# Designing a minibinder against ribonuclease H

The target is ribonuclease H from Zymomonas mobilis subsp. mobilis, an enzyme that cleaves the RNA in RNA–DNA hybrids. The site spans several strands and neighbouring loops and helices, mixing nonpolar and charged side chains.

Target sequence: MPDSSTQDKIVMIATDGACKGNPGFGGWGALLRYQGHEKAISGSENPTTNNRMELQAVIEALSCLKKPCQIELSTDSKYVMDGLTRWIHGWQKNGWLTAAKKPVKNADLWKQLLALTRQHDIAWKWVKGHAGHPDNERADQLASDAAIALMQQEKA

Starting minibinder, 85 residues: EESEEERRRRRLLRRFLARARRRARRLRRRGMSAEEARRYLRNVREIIRGIEAGDTALLEFLEIFGGDFTEADVRRLARRARRRQ

Computed backbone of the complex, before any changes:
């Protein structure tokens, strides 16, 4: 292991959400890597939606960091990417309303996510789902397993 | 004389071990076997030993991701710490 004098190393994060139905049993997962070490986290919720689980995965991944980090975060969620890159600035300006003057869906989670993004230096990376991206495949498995486990627990 | 960084490291490792012990007790109350709990704590101690032996990357990992680690997490971390030894 080379002596680490470098102060700004990158945390690699992959996130995914899953849901059986809409609404239905949901799960979220994230895989976090730093210098060859990894941590996996996941959770579940019922009832929920796929988009809420995709957001939750990112929120939970960022929440587990104990200090400001440089991050590369990959997701296969176009909803998350579009929100972060296209929609969120307008929502902040108009008080979190749609063009029809109704509350933005999932505004509760978007506000939490925005607050967390301000604590870190994040490069957002969209990846195509099921395209052989190992970390996102692992995050998908974590999310799916969590949803299934909750479904089984509640049916027992 | 112990540096401020060494004091921080020692404090971090004490908290890590204390959290691991609390997690093991919690898991025992939920049905984890005594053997599984001993293995979990053995892996935690191997991680600590690796950091004390100078594994800077592992130390930084704990600084960033502190808190509870799963049994699978500590097993993987301990395996990497053992290979450095």
């Amino acid at each position: 292991m080379p002596d680490s004098s470098t102060q700004d190393k990158i945390v690699m994060i992959a996130t995914d959400g899953a849901c059986k139905g809409n609404p239905g049993f949901g799960g979220w997962g994230a895989l976090l890597r730093y210098q060859g070490h990894e941590k996996a986290i996941s959770g579940s919720e019922n009832p929920t939606t796929n988009n809420r689980m995709e957001l939750q995965a990112v929120i939970e991944a960022l929440s587990c960091l104990k200090k400001p980090c440089q991050i590369e975060l990959s997701t296969d969620s176009k909803y998350v990417m579009d929100g972060l890159t296209r929609w969120i600035h307008g929502w902040q300006k108009n008080g979190w309303l749609t063009a029809a003057k109704k509350p933005v869906k999932n505004a509760d989670l978007w506000k939490q996510l925005l607050a967390l993004t301000r604590q870190h230096d994040i490069a957002w990376k969209w990846v195509k789902g099921h395209a052989g991206h190992p970390d996102n495949e692992r995050a998908d498995q974590l999310a799916s397993d969590a949803a299934i486990a909750l479904m089984q627990q509640e049916k027992a | 004389e112990e540096s401020e960084e060494e004091r921080r490291r020692r404090r971090l490792l004490r908290r890590f071990l204390a959290r691991a012990r609390r997690r093991a007790r919690r898991l025992r109350r939920r049905g984890m076997s005594a053997e599984e709990a001993r293995r979990y704590l053995r892996n935690v101690r191997e991680i600590i030993r690796g950091i004390e032996a100078g594994d800077t990357a592992l130390l930084e990992f704990l600084e960033i991701f502190g808190g509870d680690f799963t049994e699978a997490d500590v097993r993987r971390l301990a395996r990497r710490a053992r290979r450095r030894q």

All structures and binding effects described here are predicted by computation, not measured. Each step is compared with the current lead, initially the starting design.

## Step 1: R76W

Q: What does R76W do in the binder's fourth helix?

A: Predicted affinity is about the same, so the substitution is not kept. Arg76 forms a salt bridge with target Glu38 but lies near the like charge of target Arg138. Tryptophan still rests against Glu38, and losing both attraction and repulsion may even out.

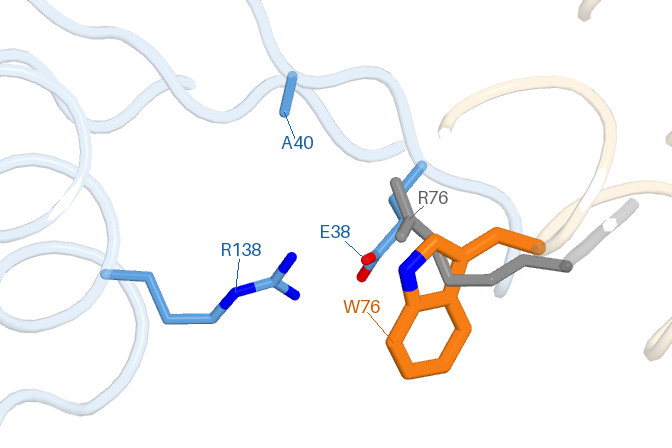
R76W near target Glu38, Ala40 and Arg138, with the old side chain gray, the new one orange and target residues blue. These views use one predicted model apiece and draw its polar contacts as dashes; the discussion ignores those that don't recur across predictions.

## Step 2: F65Y, F69D and R76Y

Q: What happens when the loop substitutions F65Y and F69D join R76Y?

A: The modelled interaction gets much weaker, and the set is dropped. Originally, Phe65 nestles among target Val11, Leu32, Tyr34, Lys39, Cys64 and Leu65, while Phe69 leans on target Lys39. The variant cannot be placed reliably, leaving its contacts and the responsible substitution unknown.

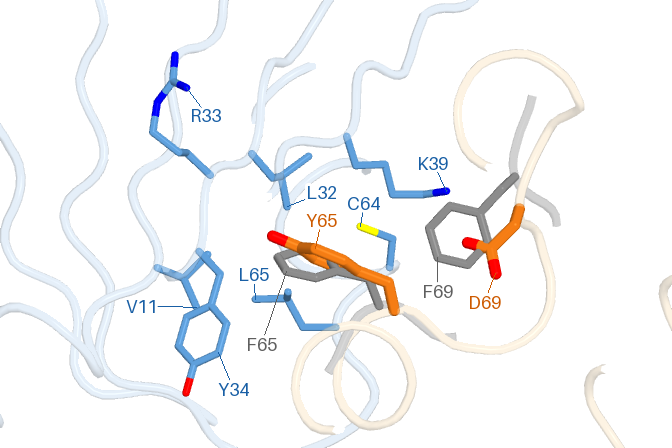
F65Y and F69D with target residues including Leu32, Tyr34 and Lys39.

## Step 3: A57L

Q: How does A57L in the third helix fare?

A: Predicted affinity decreases, so alanine stays. Either side chain touches target Gln35. Binder Arg80 gains a hydrogen bond to that residue's backbone, while Phe65 loses target Cys64. These shifts do not clearly explain the decline.

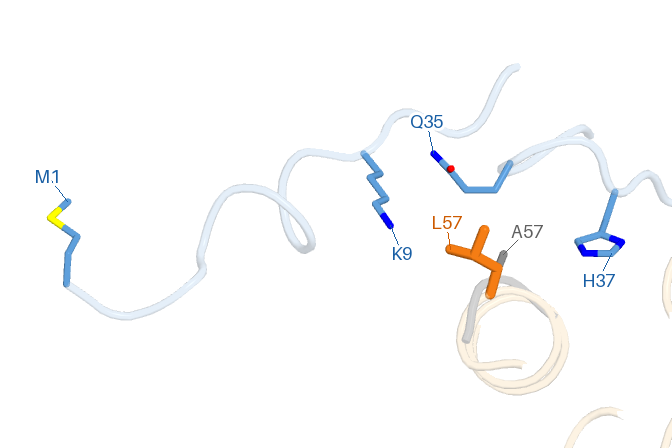
A57L with target Lys9, Gln35 and His37.

## Step 4: F69D

Q: What does F69D do alone?

A: The modelled interaction gets weaker, and Phe69 remains. Aspartate trades packing against target Lys39 for a salt bridge, while binder Arg80 shifts from target Gly36 and His37 to Glu38. Covering the lysine's hydrocarbon stem may be worth more than pairing with its charge.

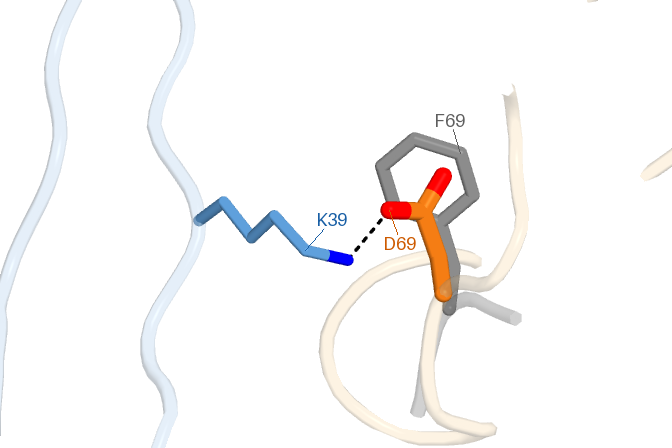
F69D beside target Lys39.

## Step 5: F65G

Q: What follows when F65G removes a loop side chain?

A: Predicted affinity decreases, and the current lead stands. Glycine only grazes target Lys39, Cys64 and Lys66, giving up the ring's contacts with target Val11, Leu32, Tyr34 and Leu65. That nonpolar patch probably needs covering.

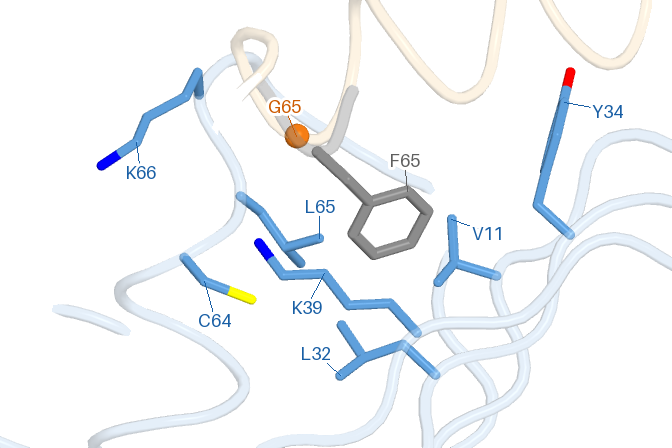
F65G with target Val11, Leu32, Tyr34 and Leu65.

## Step 6: L77M

Q: How does the design respond to L77M in the fourth helix?

A: The modelled interaction gets stronger, making this the current lead. Leu77 sits against target His37, which methionine only brushes. Binder Asp73 gains a salt bridge with target Lys39, and Phe65 loses target Val11. Flexible methionine may let the helix settle differently, though the contacts offer no firm explanation.

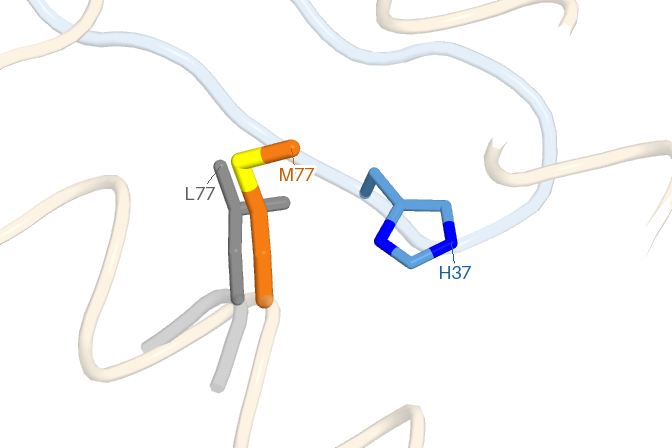
L77M beside target His37.

## Step 7: F65M

Q: What comes of F65M in the loop?

A: Predicted affinity increases slightly, and F65M joins L77M in the current lead. Methionine keeps the ring's packing with target Leu32, Lys39 and Leu65, but not Cys64. New backbone hydrogen bonds link binder Leu62 to target Lys66 and binder Gly66 to target Cys64. A pliable nonpolar side chain may cover the patch while letting the backbone approach.

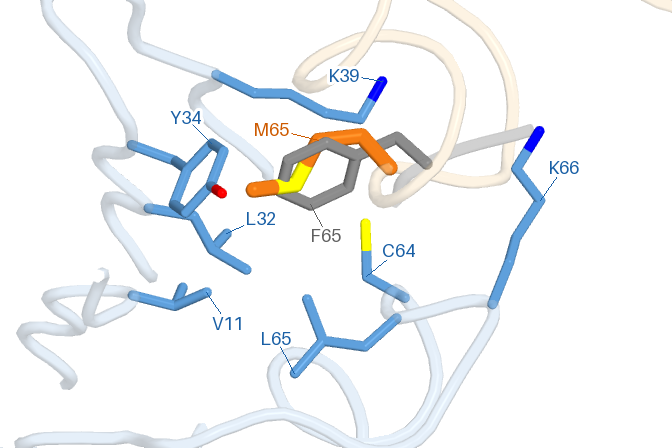
F65M with target Leu32, Lys39, Cys64 and Leu65.

## Step 8: G66Y, F69L and D73Y

Q: What do G66Y and F69L in the loop do alongside D73Y in the fourth helix?

A: Predicted affinity decreases sharply, and none is kept. Binder Tyr66 meets target Lys39, replacing glycine's backbone bond to target Cys64. Binder positions 69 and 73 both let go of target Lys39, and Asp73's hydrogen bond to target Ala40 disappears. Any of these losses could contribute.

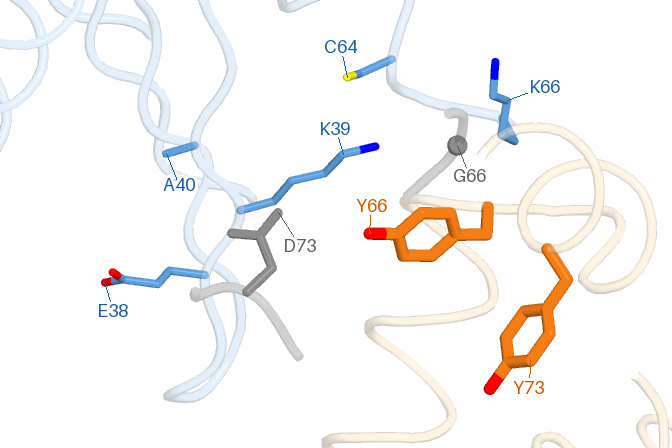
G66Y and D73Y with target Lys39, Ala40 and Cys64.

## Step 9: E63Q, G66F and F69E

Q: How does E63Q in the third helix combine with G66F and F69E?

A: The modelled interaction gets far weaker, so all are discarded. Glu63 hardly reaches the target, whereas Gly66 and Phe69 engage target Cys64 and Lys39. No dependable arrangement emerges for the variant, so disruption of the loop is only a plausible cause.

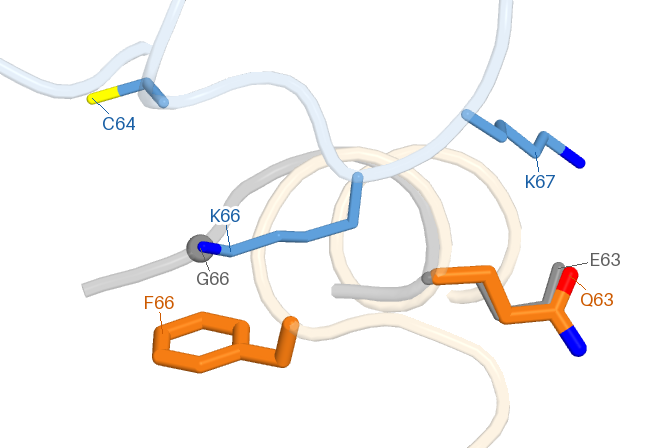
G66F and E63Q with target Cys64, Lys66 and Lys67.

## Step 10: E63D, G66Y and D68Q

Q: What results from E63D with the loop substitutions G66Y and D68Q?

A: A large decrease in predicted affinity leaves the current lead in place. Asp63 gains a salt bridge with target Lys67, Tyr66 touches target Lys66, and Gln68 adds packing while keeping its backbone bond to target Lys39. However, the backbone bonds from binder Gly66 and Leu62 vanish, and Met65 loses target Leu65. The new contacts apparently cannot compensate.

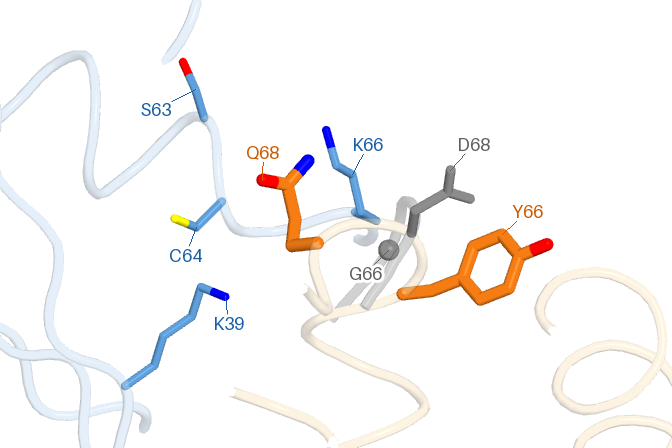
D68Q and G66Y near target Lys39, Cys64 and Lys66, with the earlier binder superposed on the new pose.

## Step 11: I64D

Q: What is the effect of I64D in the third helix?

A: The modelled interaction gets much weaker, and isoleucine stays. Ile64 lies against target Tyr34 and Cys69 and shares a backbone hydrogen bond with target Lys66. The variant's placement is uncertain, but burying a charge against this largely nonpolar surface is probably costly.

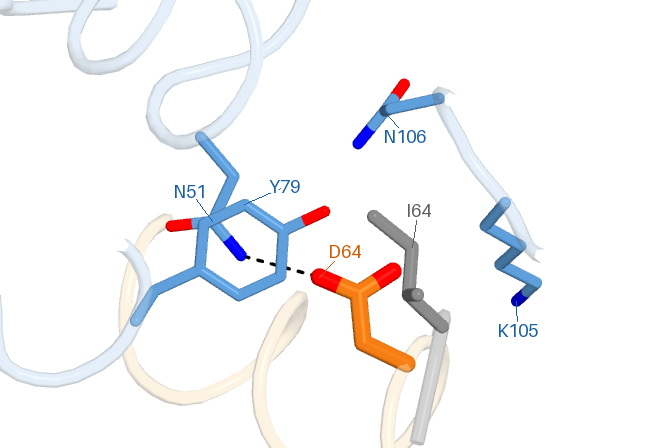
I64D with target Asn51, Tyr79, Lys105 and Asn106, with the earlier binder superposed on the new pose.

## Step 12: R38A, I64V and R80I

Q: What happens with R38A, I64V and R80I, in the second, third and fourth helices?

A: Predicted affinity increases, and all three enter the current lead. Val64 retains the contact with target Tyr34 and the bond to target Lys66, exchanging target Cys69 for Lys67. Ile80 stays against target His37 but loses arginine's contacts with target Gly36. Binder position 38 has no lasting target contact before or after. No single substitution can be credited.

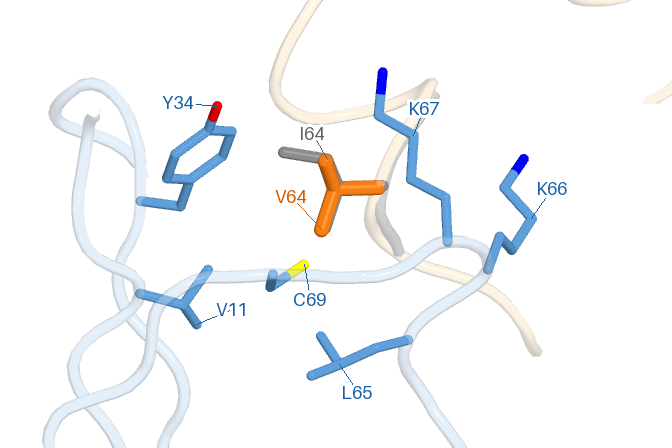
I64V with target Tyr34, Lys66, Lys67 and Cys69.

## Step 13: R79A

Q: What does R79A do in the fourth helix?

A: The modelled interaction is essentially unchanged, and Arg79 is retained. Neither side chain steadily engages the target, which probably explains the indifference.

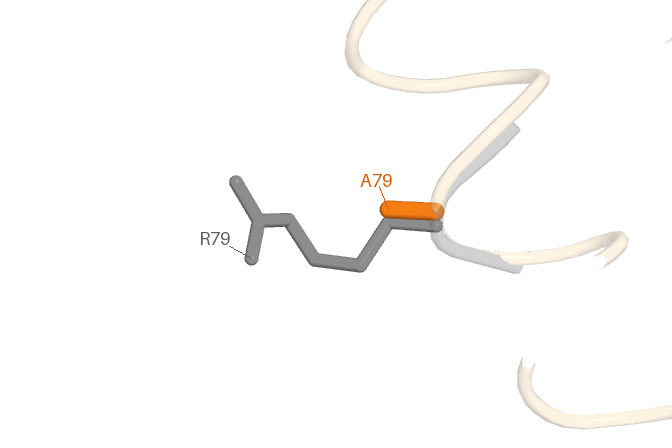
R79A, with no target residue close enough to draw.

## Step 14: N43A

Q: How does N43A in the second helix fare?

A: Predicted affinity holds about level, so Asn43 stays. Neither residue makes a persistent target contact. As in the previous step, binder Glu60 loses its salt bridge with target Lys9 at little apparent cost.

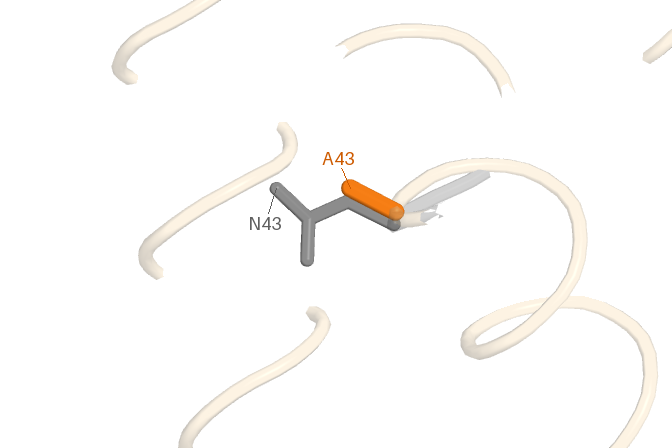
N43A, with no target residue within drawing range.

## Step 15: G50A, A57R and A72E

Q: What follows from G50A, A57R and A72E, in the second, third and fourth helices?

A: Predicted affinity hardly moves, and the set is not adopted. Where Ala57 only skims the surface, arginine forms a salt bridge with target Asp8 and hydrogen bonds with target Gln35. Binder position 50 remains out of steady contact, and Glu72 just reaches target Arg138. Binder Glu60 again loses its salt bridge. The new polar contacts may merely repay the cost of displacing water.

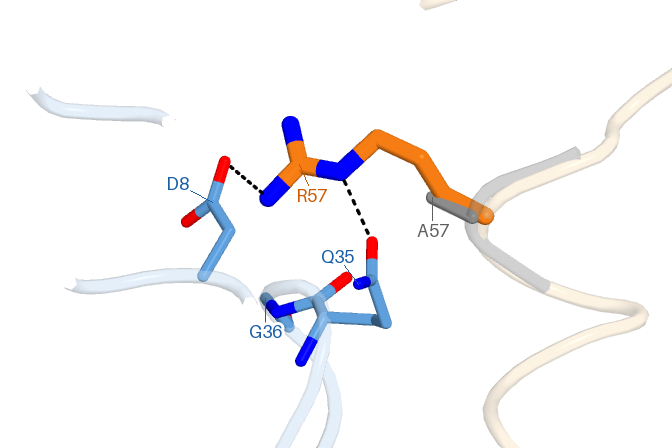
A57R with target Asp8, Gln35 and Gly36.

## The resulting design: R38A, I64V, F65M, L77M and R80I

The best design comes from step 12, and its modelled interaction is far stronger than the starting design's.

Final sequence: EESEEERRRRRLLRRFLARARRRARRLRRRGMSAEEAARYLRNVREIIRGIEAGDTALLEFLEVMGGDFTEADVRRMARIARRRQ

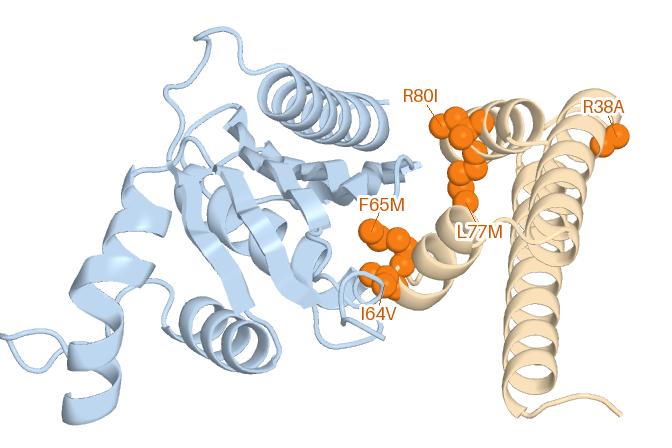
The final complex, with the target pale blue, the binder pale orange and side chains that differ from the start as orange spheres.

## What this target wants from a binder

The predictions favor a nonpolar centre. Binder Phe61, never varied, lies across target Tyr34, His37, Glu38 and Lys39. Binder position 64 suits a branched hydrophobic residue against target Tyr34, and position 65 needs nonpolar bulk over target Leu32 and Leu65, with methionine slightly ahead of phenylalanine. Binder Leu58 and Ile80 flank target His37, and methionine is preferred at binder position 77 despite little direct contact.

Around this centre, the predictions favor keeping Phe69 and Asp73 against target Lys39, along with the backbone hydrogen bonds from binder residues 66–68. They argue against aspartate at binder positions 64 or 69, glycine at 65 and leucine at 57. Aromatic replacements for binder Gly66 also look risky, although they were only tried alongside other substitutions.